User: How does a small protein grip a strand and its neighbouring loops, where acidic side chains and exposed backbone mingle with a few greasy groups? The target is a NUDIX hydrolase from Staphylococcaceae, possibly just one domain, and the binder has 64 residues.

Target: MNEIKVVYGLVKNENGEILSVHNIKHNTWSLPSGAVEKNESLKDAVIREFFEETGFDIEVENIVAINEGKILNHNNHALFITFSCKIVGGTLTNNSPEEISEIKWIKSSEIDNYIKYYQSNIIELFNNKADYFYEGEFEI

Starting binder: DNVDVEVKLKQKGDKVYVQIAIDKDGDETMRSYIEPAPEPEMSDEAMEALRQEIKEETKEEVLQ

Predicted structure:
């Protein structure tokens, strides 16, 4: 079974809306997200995917959720890491039009109709904080 | 009802990449899709006509 890591960027605006994307292949809504590439940190992966899917530059704050599962039809053991993030630049643009068909700010009162895979309401994840540190590359 | 729709088109080979920015009363949405190109090389006039058609159709849909 392949070991994969998937990162998600959770961004809320001042109106409590969550930046969300529609994935063509799966016909599903999600947070901006993607698989961590070889030799890529979790932080760099979420910044890259967020920009590719929304055109926004983000600053990564902290981890708000970790989910783990085995995706049997893909033979993958997956670790899903959700980060709280803030937009620090860029403009709304789809740089991945073969993968993403829509980018939308979704009201917190409606978000559970779009994104159904968290055990609690997405907005409640902002109450969770675990520090993330990238320790770099080093020798022992 | 304050609706602003901007449409950008780009032809890459036999495909046209469509991006539609919609601002309705301050609520922003971006829609994107890919269509087969009607011609191998679309003229500027054909591209502009397609852009305006998409813009008008999108405005009508959003205002419903």
């Amino acid at each position: 079974m392949n070991e994969i890591k998937v990162v998600y960027g959770l961004v809320k605006n001042e109106n409590g809306e969550i930046l969300s994307v529609h994935n063509i292949k799966h016909n599903t809504w999600s947070l901006p997200s993607g698989a961590v590439e070889k030799n890529e940190s979790l932080k760099d992966a979420v910044i890259r995917e967020f920009f590719e899917e929304t055109g926004f530059d983000i600053e990564v704050e902290n981890i708000v959720a970790i989910n783990e599962g085995k995706i049997l039809n893909h033979n993958n053991h997956a670790l899903f890491i959700t980060f709280s993030c803030k937009i620090v630049g860029g403009t709304l643009t789809n740089n991945s039009p073969e993968e993403i068909s829509e980018i939308k700010w979704i009201k917190s009162s409606e978000i559970d109709n779009y994104i159904k895979y968290y055990q609690s309401n997405i907005i409640e994840l902002f109450n969770n904080k675990a520090d993330y540190f990238y320790e770099g590359e080093f020798e022992i | 009802d304050n609706v602003d729709v901007e449409v950008k088109l780009k032809q890459k080979g036999d495909k046209v990449y469509v991006q539609i920015a919609i601002d309705k009363d301050g609520d922003e949405t971006m829609r994107s899709y890919i269509e087969p190109a009607p011609e191998p090389e679309m003229s500027d006039e054909a591209m502009e006509a397609l852009r305006q058609e998409i813009k008008e159709e999108t405005k009508e849909e959003v205002l419903q």

Expert: Polar groups that give up water need new partners, and nonpolar ones need a close fit. The starting binder pairs its third strand with the target's backbone at Ser101 and Ile103, while its second strand reaches a target loop. All structures and outcomes here are computed predictions, untested by experiment. Each step is compared with the reference, the best design so far.

User: The binder's Gln19, on the second strand, touches target Asn94 and hydrogen-bonds to its backbone. What happens to binding with glutamine 19 to isoleucine?

Expert: It is predicted to weaken, and no reliable bound arrangement emerges. Isoleucine's side chain cannot form that hydrogen bond, which may explain the loss.

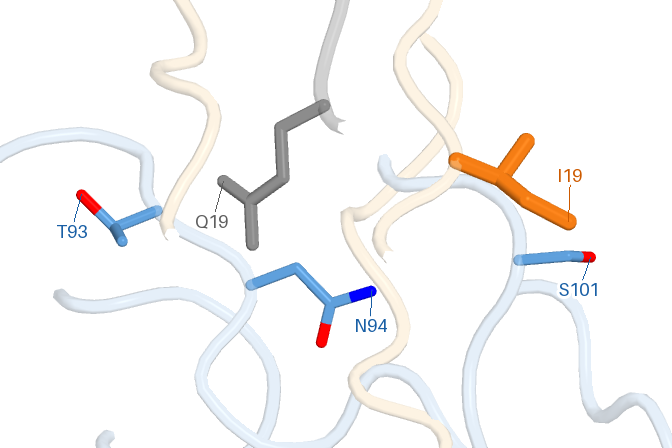
Glutamine 19 to isoleucine, overlaid on the reference pose near target Asn94, with the old side chain gray, the new one orange and target residues blue. Each close-up shows one of several predicted models, with close polar atoms joined by dashes; the text goes by what most predictions agree on, which may be fewer bonds.

User: Might glutamine 19 to asparagine, at that same contact, be expected to bind more poorly?

Expert: No, predicted binding is similar, and the reference stays. The shorter amide only grazes target Asn94, so the hydrogen bond itself seems dispensable, and isoleucine's greasy, branched shape may be the greater problem.

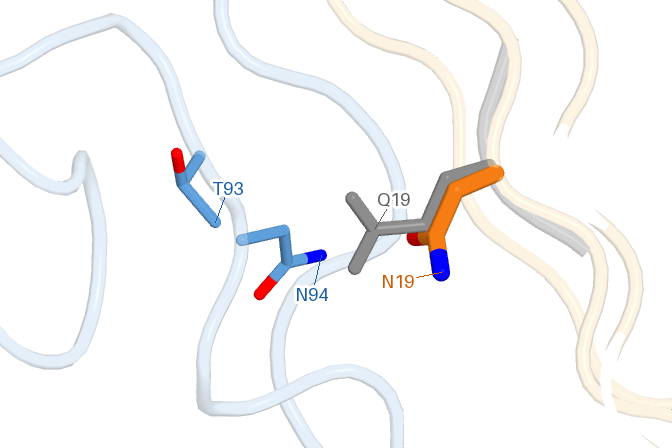
Glutamine 19 to asparagine, beside target Thr93 and Asn94.

User: The binder's Arg31 just brushes target Ser101 and Glu102. After arginine 31 to isoleucine, does it attach better?

Expert: No, less well in the prediction, with no trustworthy placement. Such faint contacts explain little, though a positive charge may help beside this acidic stretch.

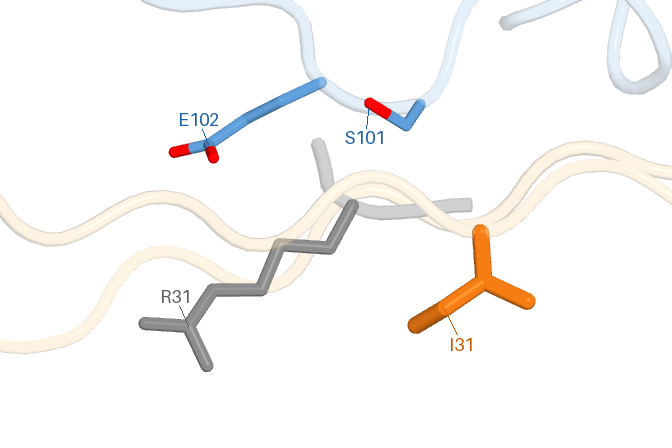
Arginine 31 to isoleucine, overlaid on the reference pose by target Ser101 and Glu102.

User: The binder's Tyr17, on the second strand, rests against target Pro97 and Glu98 and hydrogen-bonds to the latter. What does tyrosine 17 to histidine do?

Expert: Modelled binding gets weaker, and the binder's position becomes uncertain. The smaller ring probably cannot both cover the proline and reach the glutamate.

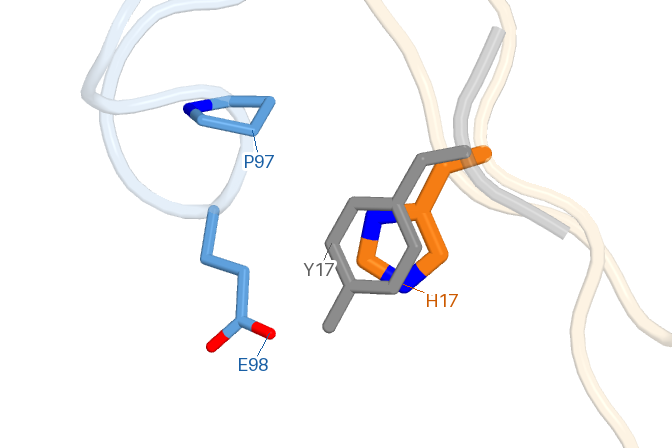
Tyrosine 17 to histidine, near target Pro97 and Glu98.

User: On the binder's third strand, Thr29 lies against target Glu102. Might threonine 29 to serine bind more poorly?

Expert: No, it is predicted to bind far better and becomes the reference. Ser29 touches target Lys104 instead, and the binder's Met30 gains contact with target Thr93 and Asn94. Shedding a methyl group may let the paired strands settle together more comfortably.

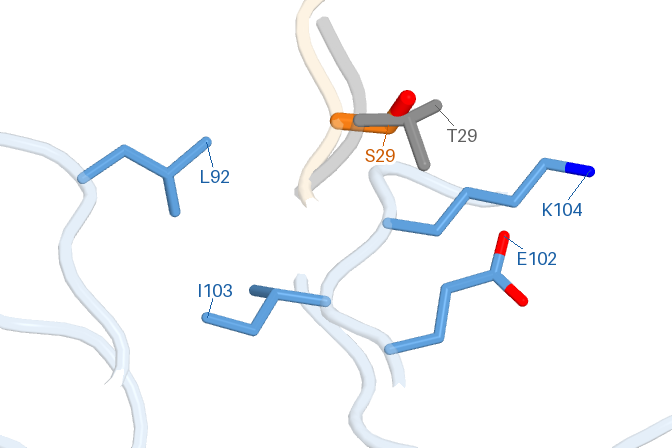
Threonine 29 to serine, near target Glu102 and Lys104.

User: Further along that strand, the binder's Ile34 leans on target Glu98. Is attachment better after isoleucine 34 to tyrosine?

Expert: No, the predicted attachment is much poorer, without a dependable bound structure. A large ring may crowd the loop where the binder's Tyr17 already sits.

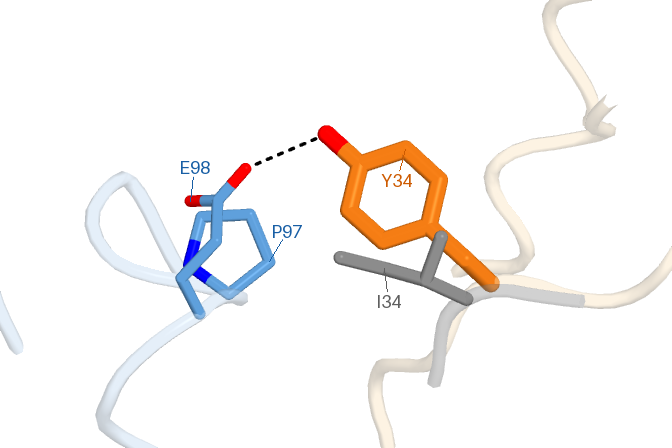
Isoleucine 34 to tyrosine, beside target Pro97 and Glu98.

User: The binder's Ser32 touches and hydrogen-bonds to target Asn94, and pairs backbone to backbone with target Ser101. What follows from serine 32 to asparagine?

Expert: Predicted binding falls sharply, and no convincing complex forms. Asparagine can hydrogen-bond too, but probably needs more room than the paired strands leave.

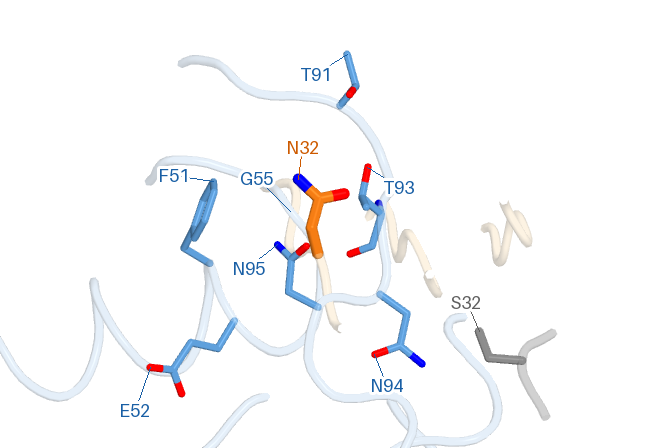
Serine 32 to asparagine, overlaid on the reference pose near target Thr93, Asn94 and Asn95.

User: Should glutamine 19 to threonine, replacing the binder's amide against target Asn94, be expected to bind more poorly?

Expert: Yes, much poorer binding is expected, with the placement unresolved. Polarity alone seems insufficient. Threonine and isoleucine both branch right next to the backbone, whereas the tolerated amides do not.

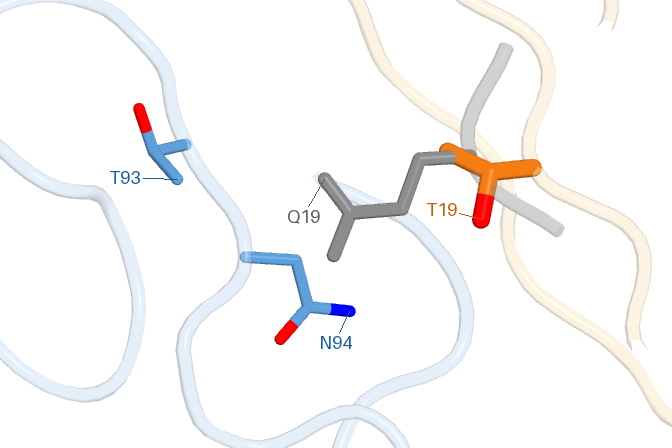
Glutamine 19 to threonine, beside target Thr93 and Asn94.

User: Does isoleucine 34 to glutamate, at the binder's contact with target Glu98, make it attach better?

Expert: No, far less well by prediction, and it finds no clear position. Setting a carboxylate beside another likely adds repulsion while removing nonpolar packing.

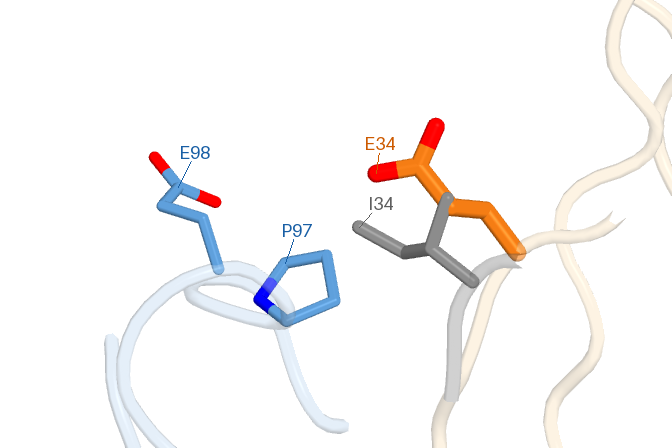
Isoleucine 34 to glutamate, near target Pro97 and Glu98.

User: The binder's Met30 touches target Leu92, Thr93, Asn94 and Ile103, pairing with the backbone of Ile103. What happens with methionine 30 to isoleucine?

Expert: Predicted binding improves, and this becomes the reference. Ile30 keeps the backbone pairing and the contacts with target Leu92 and Ile103, but lets go of Thr93 and Asn94. The binder's Ser32 also stops packing against Asn94, though their hydrogen bond remains. A stiffer, strand-favoring side chain on the greasy patch plausibly outweighs the lost contacts.

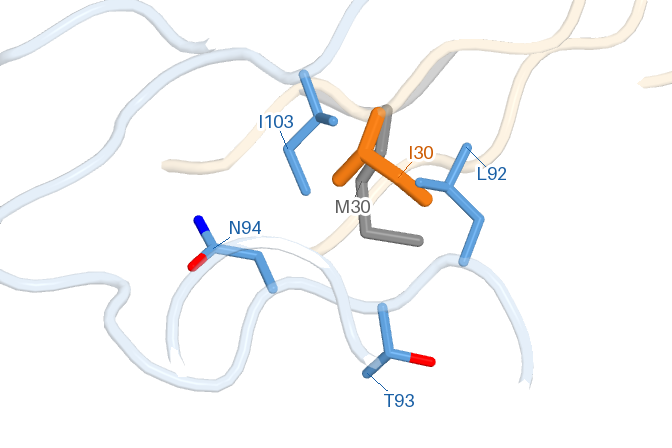
Methionine 30 to isoleucine, among target Leu92, Thr93, Asn94 and Ile103.

User: Might tyrosine 17 to phenylalanine, at the binder's ring over target Pro97 and Glu98, bind more poorly?

Expert: Yes, far poorer binding is predicted, with no credible docking. Only the hydroxyl is removed, which suggests its hydrogen bond to Glu98 matters greatly.

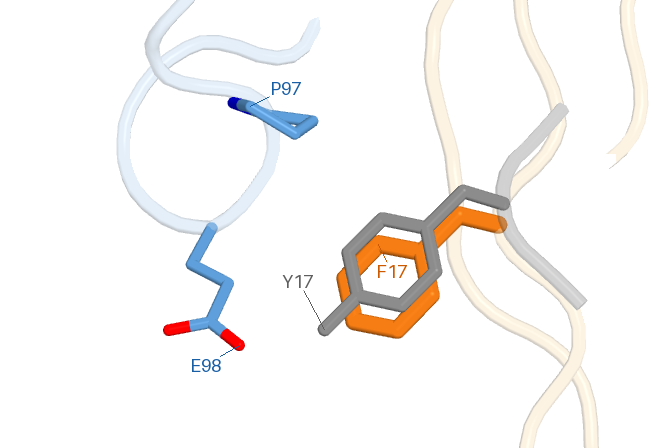
Tyrosine 17 to phenylalanine, by target Pro97 and Glu98.

User: The binder's Ser29 sits against target Lys104. After serine 29 to phenylalanine, is attachment better?

Expert: No, it is computed to be weaker. Phe29 still touches Lys104, so the ring can be accommodated, but it may suit these charged surroundings less than a small hydroxyl does.

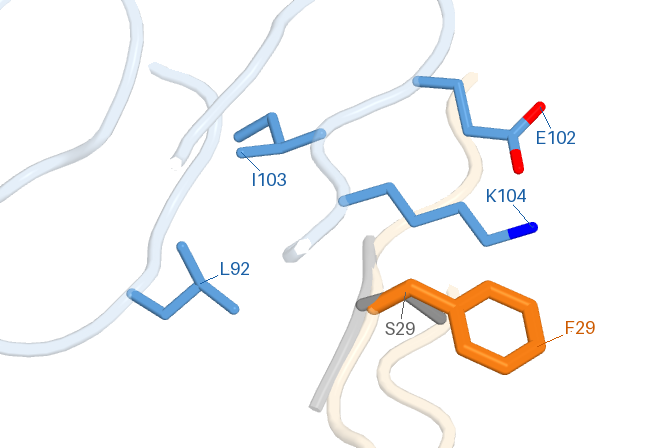
Serine 29 to phenylalanine, near target Glu102 and Lys104.

User: And what becomes of binding with serine 29 to alanine, at that same Lys104 contact?

Expert: It drops steeply in the prediction, leaving no reliable pose. Smallness alone therefore cannot account for serine's advantage. The hydroxyl may matter, but it shows no hydrogen bond to the target, so the contacts leave this unexplained.

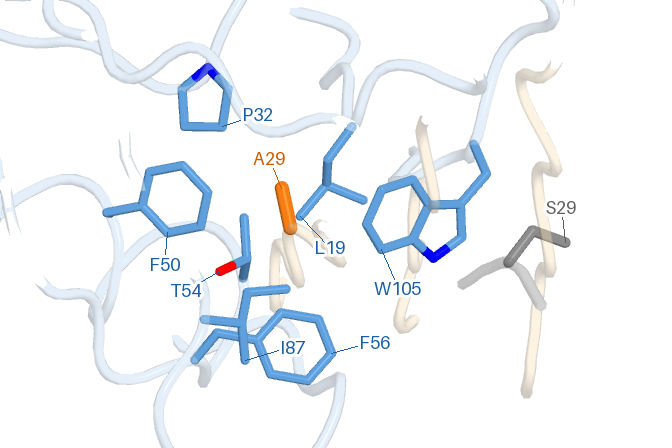
Serine 29 to alanine, overlaid on the reference pose, with target residues including Phe50, Phe56 and Trp105.

User: The binder's Asp27, on the third strand, lies close to target Glu17, another negative charge. Would aspartate 27 to asparagine be expected to bind more poorly?

Expert: No, it is expected to bind better, and it becomes the reference. Asn27 hydrogen-bonds to Glu17. With almost the same shape, the amide likely turns a repulsion into an attraction.

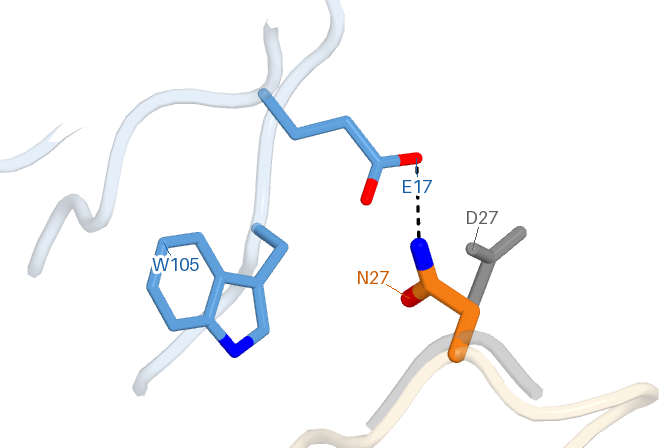
Aspartate 27 to asparagine, near target Glu17 and Trp105.

User: The binder's Ser32 still bonds to target Asn94 and the Ser101 backbone. Does serine 32 to tryptophan improve attachment?

Expert: No, modelled attachment is far weaker, and the bound arrangement is uncertain. As with asparagine, the likely trouble is too much bulk for a tight space.

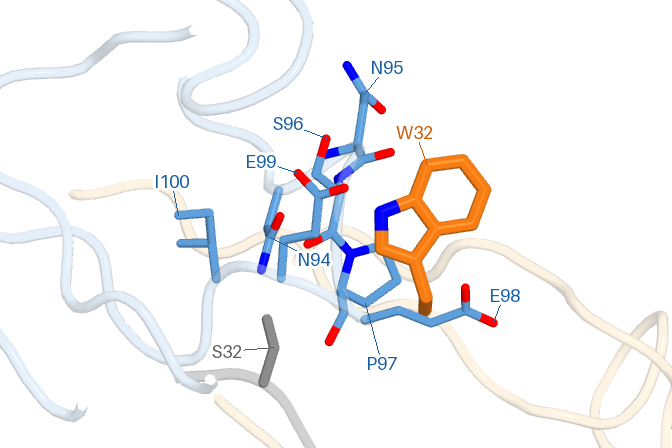
Serine 32 to tryptophan, overlaid on the reference pose along the target loop from Asn94 to Ile100.

User: The binder's Glu28 makes only glancing contact with target Leu92 and Trp105. What happens with glutamate 28 to tyrosine?

Expert: Predicted binding weakens greatly, and the binder has no well-defined placement. Those slight contacts don't explain so large an effect.

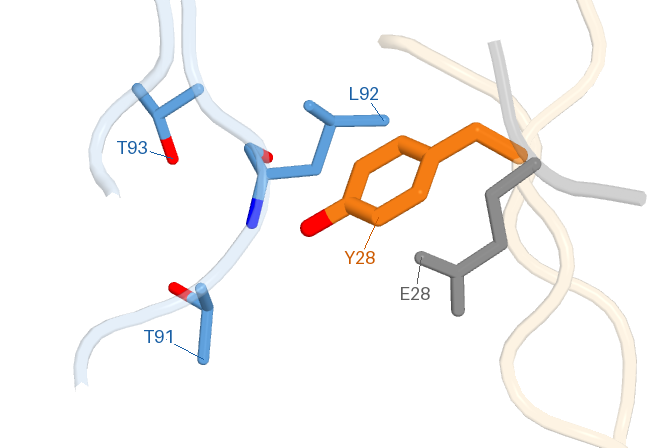
Glutamate 28 to tyrosine, overlaid on the reference pose near target Thr91, Leu92 and Thr93.

User: The binder's Asn27 hydrogen-bonds to target Glu17. Might asparagine 27 to leucine bind more poorly?

Expert: Yes, much poorer binding is expected, with no believable complex. Leucine is similar in size but offers the carboxylate no partner, so removing the negative charge is apparently not enough.

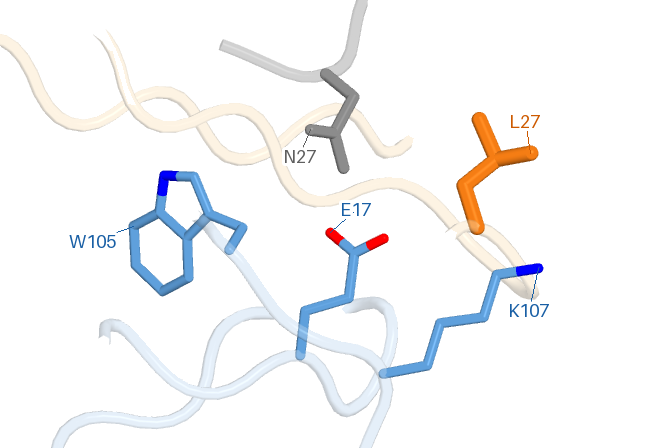
Asparagine 27 to leucine, overlaid on the reference pose by target Glu17, Trp105 and Lys107.

User: The binder's Tyr17 now packs against target Pro97 and hydrogen-bonds to Glu98. After tyrosine 17 to leucine, does it attach better?

Expert: No, it is predicted to attach less well. Leu17 keeps the proline contact but not the hydrogen bond. The binder's Gln19 loses its hold on target Asn94 and its Ile34 leaves Glu98, although its Ile30 picks up target Thr93. Tyrosine seems to steady the neighbouring contacts too.

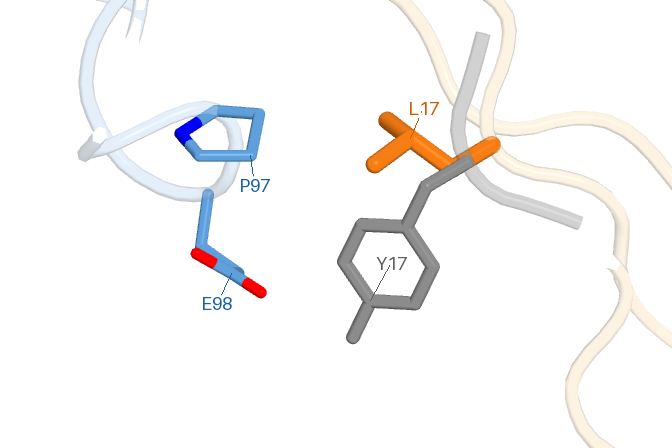
Tyrosine 17 to leucine, near target Pro97 and Glu98.

User: What about tyrosine 17 to arginine, facing the same target Pro97 and Glu98?

Expert: Computed binding is far weaker. Arg17 forms a salt bridge with Glu98 but gives up Pro97, while the binder's Gln19 and Ile34 stop packing against target Asn94 and Glu98, respectively. An exposed charge pair apparently cannot replace a ring that both packs and hydrogen-bonds.

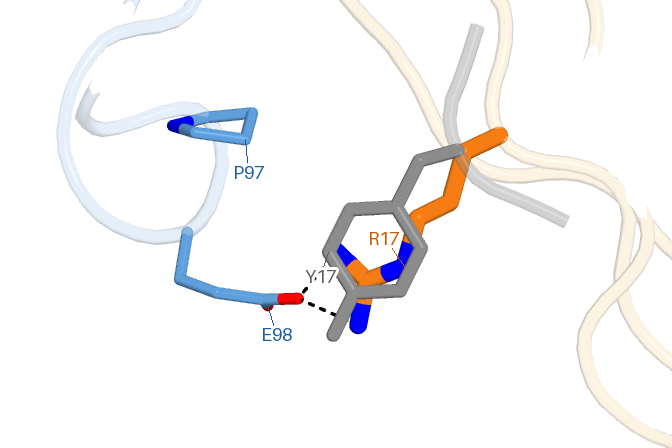
Tyrosine 17 to arginine, beside target Pro97 and Glu98.

User: Which design comes out best overall?

Expert: The one combining threonine 29 to serine, methionine 30 to isoleucine and aspartate 27 to asparagine. It is predicted to bind far better than the start, with a confidently modelled interface.

Final binder: DNVDVEVKLKQKGDKVYVQIAIDKDGNESIRSYIEPAPEPEMSDEAMEALRQEIKEETKEEVLQ

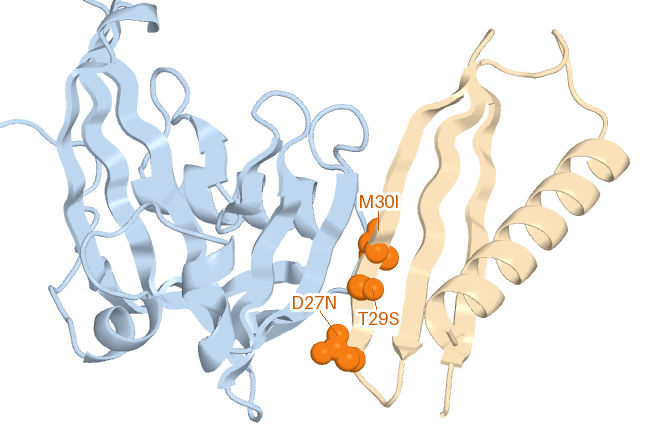
The whole final complex, with the target pale blue, the binder pale orange and the side chains that differ from the start as orange spheres.

User: So what does this target want from a binder?

Expert: The predictions favor a strand paired with the target's backbone at Ser101 and Ile103. On that strand, binder position 30 prefers a branched hydrophobe against target Leu92 and Ile103, and position 32 a small serine that bonds to target Asn94. Position 27 is best with a neutral amide facing target Glu17, and position 29 with serine, for reasons less clear. Isoleucine at 34 and arginine at 31 are worth keeping against target Glu98 and Glu102, respectively, as is glutamate at 28.

On the binder's second strand, the predictions favor tyrosine at 17, with its ring on target Pro97 and its hydroxyl on Glu98, and an amide at 19 near target Asn94. They argue against negative charge at 27 or 34, extra bulk at 32 or 34, branching next to the backbone at 19, and purely nonpolar replacements for the hydrogen-bonding side chains at 17 and 27.